# Tuning a helical minibinder against an Rrf2 family protein

The target, an Rrf2 family protein from Nonomuraea: MTYPLTLTQAIAVVVYIAVKVEEGFTDFISTRELAAALGIAPPTATKIVQSLTRAGLVETREGAKGGIRLARPSEKITLLDVLHAGEQDRPLFRTDLTHALTGGRPDVIRRRVAENLRQAEDAMKASLAGTTIADLHRNT

The starting binder, 77 residues long: HEEHRERAAREFRRALKRALKMFLRQINHIIERAAASGEEDGDGSEEEFRREVRRAARRFLRRFLREIRRFLRALAQ

The site spans the target's N-terminal tail, helical stretches around residues 7–20 and 36–38, and much of its C-terminal region, mixing hydrophobic side chains with charged and polar ones. The binder has two helices joined by a loop, and residues belong to it unless identified as the target's. All structures here were modeled, and all binding outcomes are predictions drawn from them, not measurements.

## Round 1: A57→D and L65→V

With A57→D and L65→V, the binder ranked lower than the starting design. These second-helix changes added a charge and shortened a hydrophobic side chain. Neither sequence could be placed reliably on the target, so contacts offered no explanation.

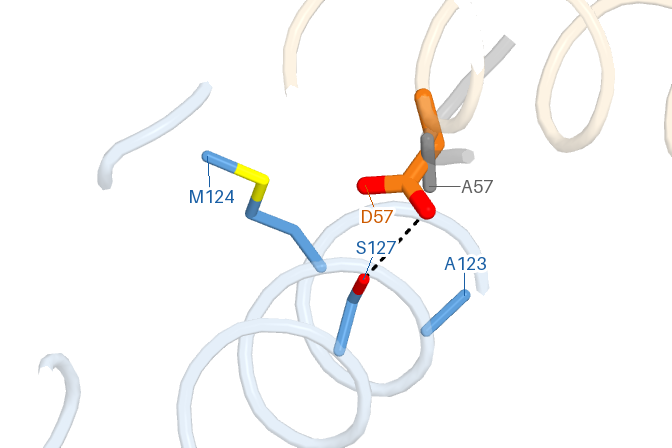
A57→D near target A123, M124 and S127, with the old side chain gray, the new one orange and target residues blue. In every panel, a dashed line is a polar contact in that particular model; only those that persist from model to model count as bonds in the text.

## Round 2: R5→I and I68→Y

R5→I and I68→Y also ranked worse than the start. The first helix lost a positive charge and the second gained an aromatic ring, but the binder's position remained too uncertain to suggest a cause.

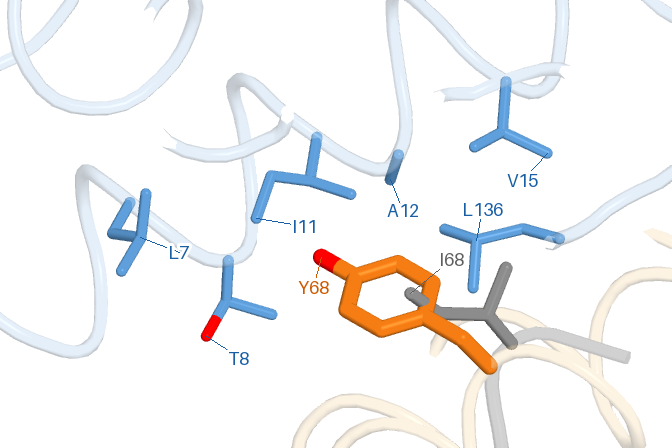
I68→Y beside target L7, T8, I11, A12, V15 and L136.

## Round 3: L20→D and D43→E

L20→D and D43→E were predicted to boost binding greatly, and both were carried forward. The binder now had a well-defined placement. D20, in the first helix, lay against target T2 and Y3, while E43, in the second, made no consistent contact. Aspartate may suit the tail's polar groups better than leucine, although neither change was tested alone.

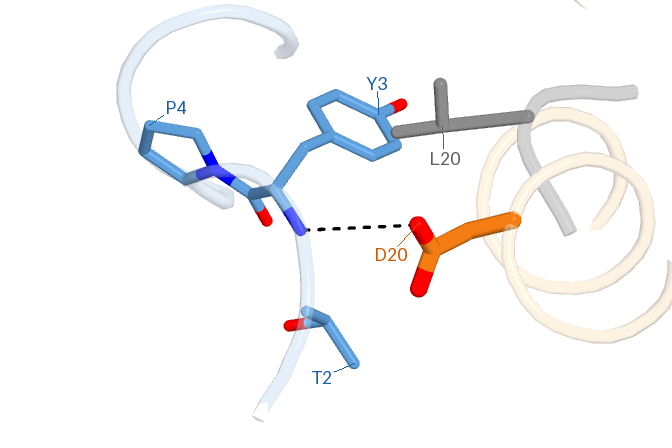
L20→D with target T2, Y3 and P4.

## Round 4: L16→F and L75→E

L16→F and L75→E ranked far below the best design so far, and the placement became uncertain again. L16 had rested against target Y3 and T8, and L75 against target V15, Y16 and V19. The ring may have crowded the first spot, and glutamate probably suited the hydrophobic second one poorly.

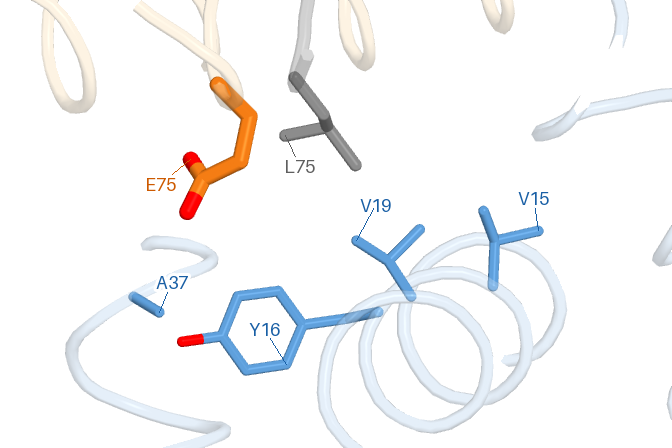
L75→E among target V15, Y16, V19 and A37.

## Round 5: I27→F and A57→V

I27→F and A57→V were predicted to weaken binding sharply, leaving no dependable complex. I27 had only grazed target L97, V113 and L117, while A57 had sat against target F93. Both replacements were larger, so even a light contact may not mean there is room to spare.

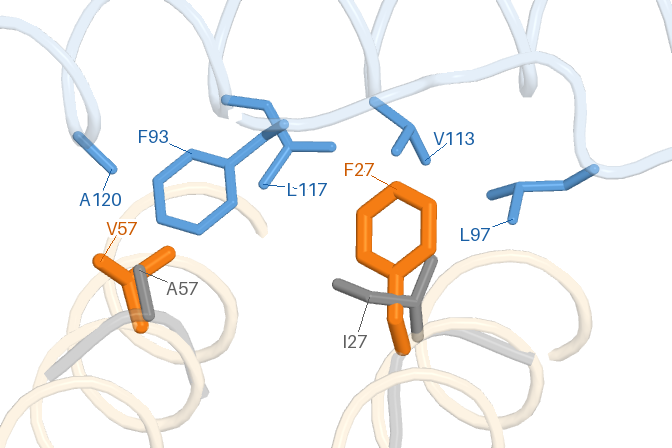
I27→F and A57→V, overlaid on the earlier design's pose, with target F93, L97, V113, L117 and A120.

## Round 6: A57→V, L61→M and F64→L

Combining A57→V, L61→M and F64→L ranked much worse and again left the placement unresolved. L61 had met target M124, and F64 had reached target I11, M124 and L128. All three positions stayed hydrophobic, suggesting that shape matters too. A57→V, next to target F93, was shared with the previous round but never isolated.

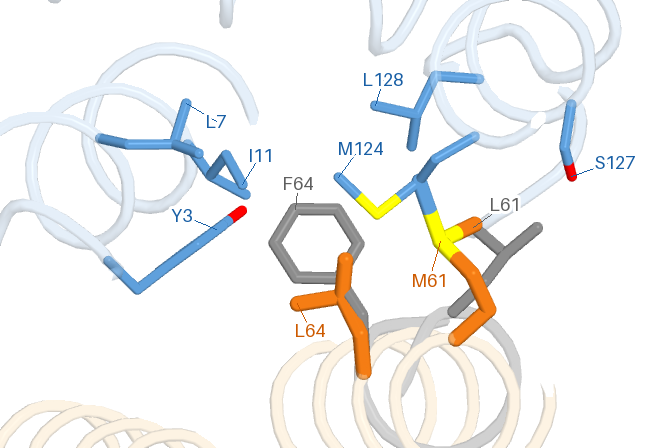
L61→M and F64→L amid target Y3, L7, I11, M124, S127 and L128.

## Round 7: R5→H, A9→M and L16→W

R5→H, A9→M and L16→W, all in the first helix, were predicted to be highly damaging. R5 had formed a salt bridge with target E23 while lying near the like-charged target K20; histidine merely brushed target A37. A9's firm contact with target L38 became methionine's faint touch on target L38 and I40. W16 met target P4 instead of Y3 and T8.

F12 also lost target I11 and A12, and R13 lost its hydrogen bond to the backbone of target L38. The added bulk at 9 and 16 may have displaced the helix.

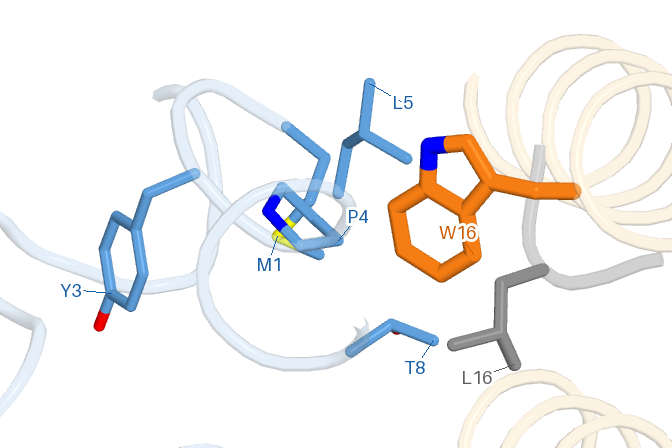
L16→W near target M1, Y3, P4, L5 and T8.

## Round 8: E6→M, I31→Q and L75→H

The variant carrying E6→M, I31→Q and L75→H ranked far lower and could not be positioned with confidence. E6 had hydrogen-bonded to target A37 backbone to backbone, which methionine could in principle also do. I31 had nestled against target L101, I109 and V113, and L75 against target V15, Y16 and V19. More polar side chains on these greasy patches were a plausible cost.

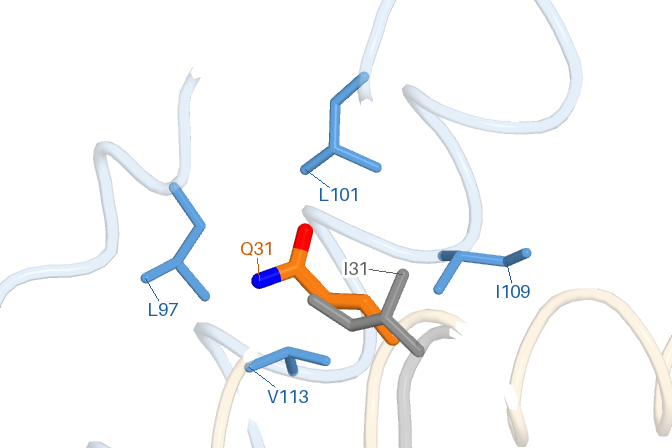
I31→Q, superimposed on the earlier design's pose, with target L97, L101, I109 and V113.

## Round 9: E39→D and L72→A

E39→D and L72→A were predicted to be tolerated, with no clear gain, and were not kept. In the loop, D39 preserved the contact with target R105 and added a salt bridge to it. A72 retained target H137 but gave up V15 and L136, and F12 lost target I11. The gain and losses may have offset each other, or each mattered little.

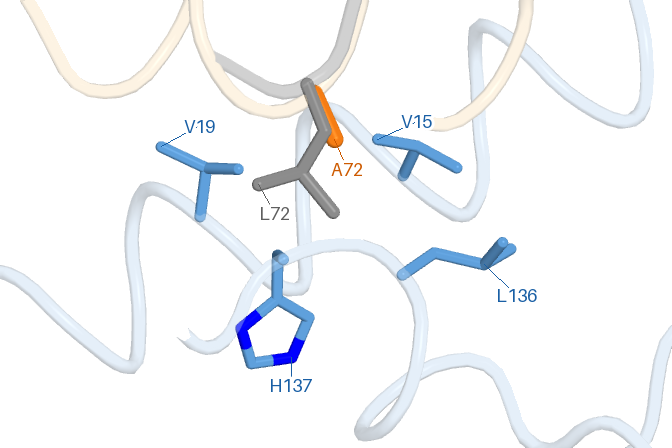
L72→A with target V15, V19, L136 and H137.

## Round 10: L16→N, V53→A and R69→M

Together, L16→N, V53→A and R69→M were predicted to diminish binding severely, and no reliable arrangement emerged. L16 had touched target Y3 and T8, V53 target N116 and L117, and R69 target L136. The changes at 16 and 53 probably removed useful hydrophobic surface. Larger and more polar replacements for L16 had now both fared poorly, though always alongside other changes.

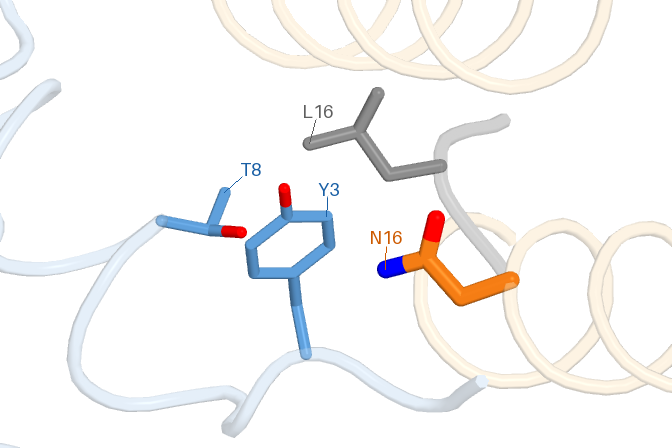
L16→N next to target Y3 and T8.

## Round 11: R5→D and F49→L

R5→D and F49→L ranked higher, making this the best design so far. Position 5 traded its salt bridge with target E23 for one with target K20, turning a likely repulsion into an attraction, and settled against target Y16. L49 kept phenylalanine's contacts with target R112 and V113. Backbone hydrogen bonds also appeared from A34 to target R105 and from L75 to target K20. The charge reversal is an appealing explanation, but F49→L may have contributed.

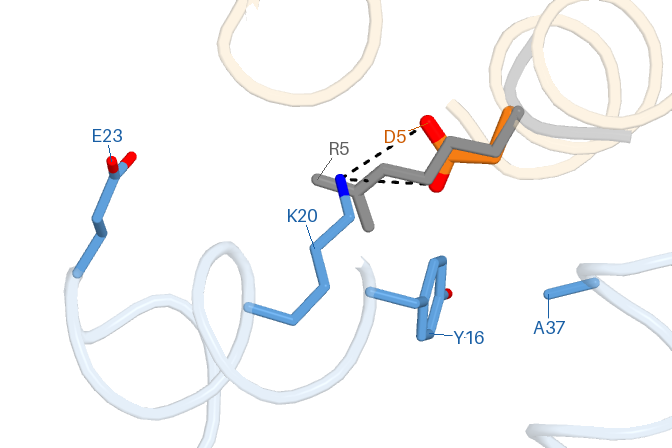
R5→D among target Y16, K20, E23 and A37.

## Round 12: N28→V, A34→F and R50→G

N28→V, A34→F and R50→G left the ranking essentially unchanged and were set aside. Position 28 exchanged target T98 for a glancing contact with target L101. F34 kept alanine's backbone hydrogen bond to target R105 and its contact with target I109, so the ring found no new partner. Glycine at 50 nearly lost touch with target N116, while E46 gained target R112.

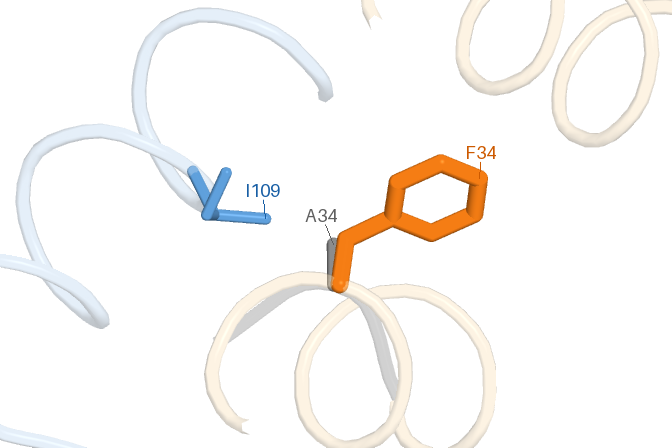
A34→F beside target I109.

## Round 13: I27→S, L61→P and I68→K

A steep drop in rank followed I27→S, L61→P and I68→K, and the placement was no longer credible. I27 had lightly touched target L97, V113 and L117, L61 had met target M124, and I68 had sat among target I11, L79 and L136. Each change carried a risk: serine offers little hydrophobic surface, proline disrupts helices, and lysine brings charge into a nonpolar patch.

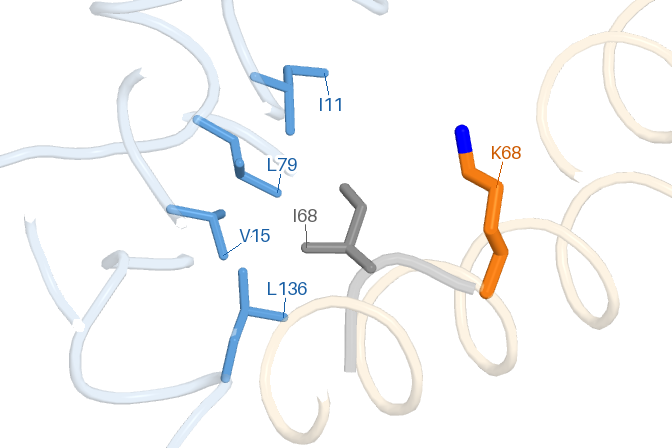
I68→K, laid over the earlier design's pose, with target I11, V15, L79 and L136.

## Round 14: D41→E and F71→W

D41→E and F71→W were predicted to weaken binding substantially. In the loop, E41 just reached target R112, where aspartate had lacked a regular partner. W71 kept target A12 and V15 and added L38. However, F12 lost target A12, D20 lost target Y3, and I68 lost target L79. The larger ring may have gained its contact by pushing other parts of the interface apart.

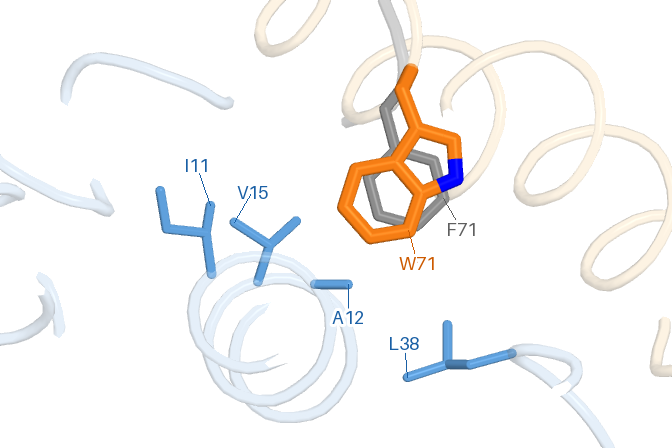
F71→W with target I11, A12, V15 and L38.

## Round 15: N28→V, E46→N and L72→A

N28→V, E46→N and L72→A were predicted to be advantageous, and all three were kept. V28 left target T98 for target L101, a fitting hydrophobic partner. Position 46 swapped a hydrogen bond to target N116 for contact with target R112. A72 kept target H137 but shed V15, V19 and L136. E40 gained a backbone hydrogen bond to target R112, while A34 lost its bond to target R105.

N28→V and L72→A had each appeared in a neutral round, which makes E46→N tempting to credit, but their companions and background differed here.

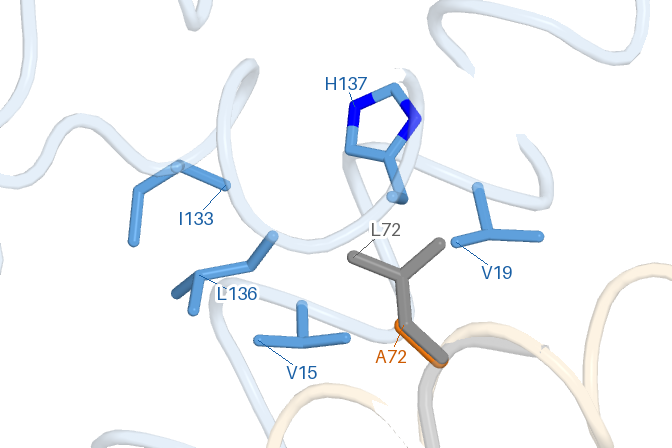
L72→A near target V15, V19, I133, L136 and H137.

## Round 16: E6→R and L24→M

E6→R and L24→M ranked about level with the best design so far and were not adopted. Position 6 kept its hydrogen bond to target A37 despite the charge reversal, consistent with a bond made between backbones. Position 24 moved from target T2 to target L97. E32 gained target L101 and V53 gained target V113, while E40 lost its bond to target R112.

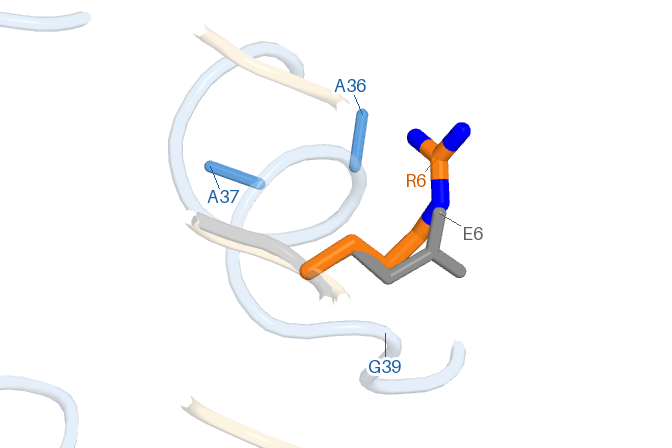
E6→R beside target A36, A37 and G39.

## The final design

The best design overall came from round 15: HEEHDERAAREFRRALKRADKMFLRQIVHIIERAAASGEEDGEGSNEELRREVRRAARRFLRRFLREIRRFARALAQ

It carried R5→D, L20→D, N28→V, D43→E, E46→N, F49→L and L72→A, ranked far above the start, and had a confidently predicted interface.

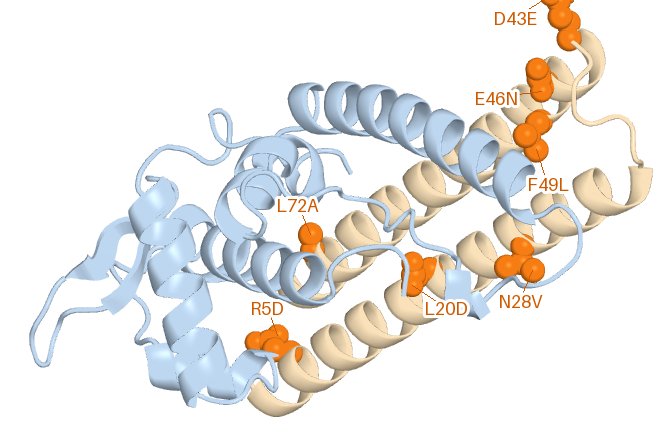
The final complex, with the target pale blue, the binder pale orange and side chains that differ from the start as orange spheres.

## What this target wants from a binder

The predictions favored a long, closely fitted hydrophobic face. On the first helix, A9 met target L38, F12 and L16 flanked target T8, F23 and I27 met target L117, and V28 and I31 covered target L101, I109 and V113. On the second, L49 and V53 lay along target R112 to L117, F60 and L61 met target M124, F64 and I68 shared target I11, and F71 and L75 shared target V15.

Around this face, the models favored acidic side chains: D5 paired with target K20, D20 hydrogen-bonded to target T2, and loop residues E40 and D41 paired with target R105 and R112. R13 added a hydrogen bond to the backbone of target L38. Positions 6, 24, 34, 39, 50 and 72 appeared more forgiving.

The predictions argued against extra bulk at 9, 16, 27, 57 and 71, polar or charged side chains at 16, 27, 31, 68 and 75, and proline at 61. Because changes always came in groups, these preferences are inferences, and whether any design really binds remains unknown.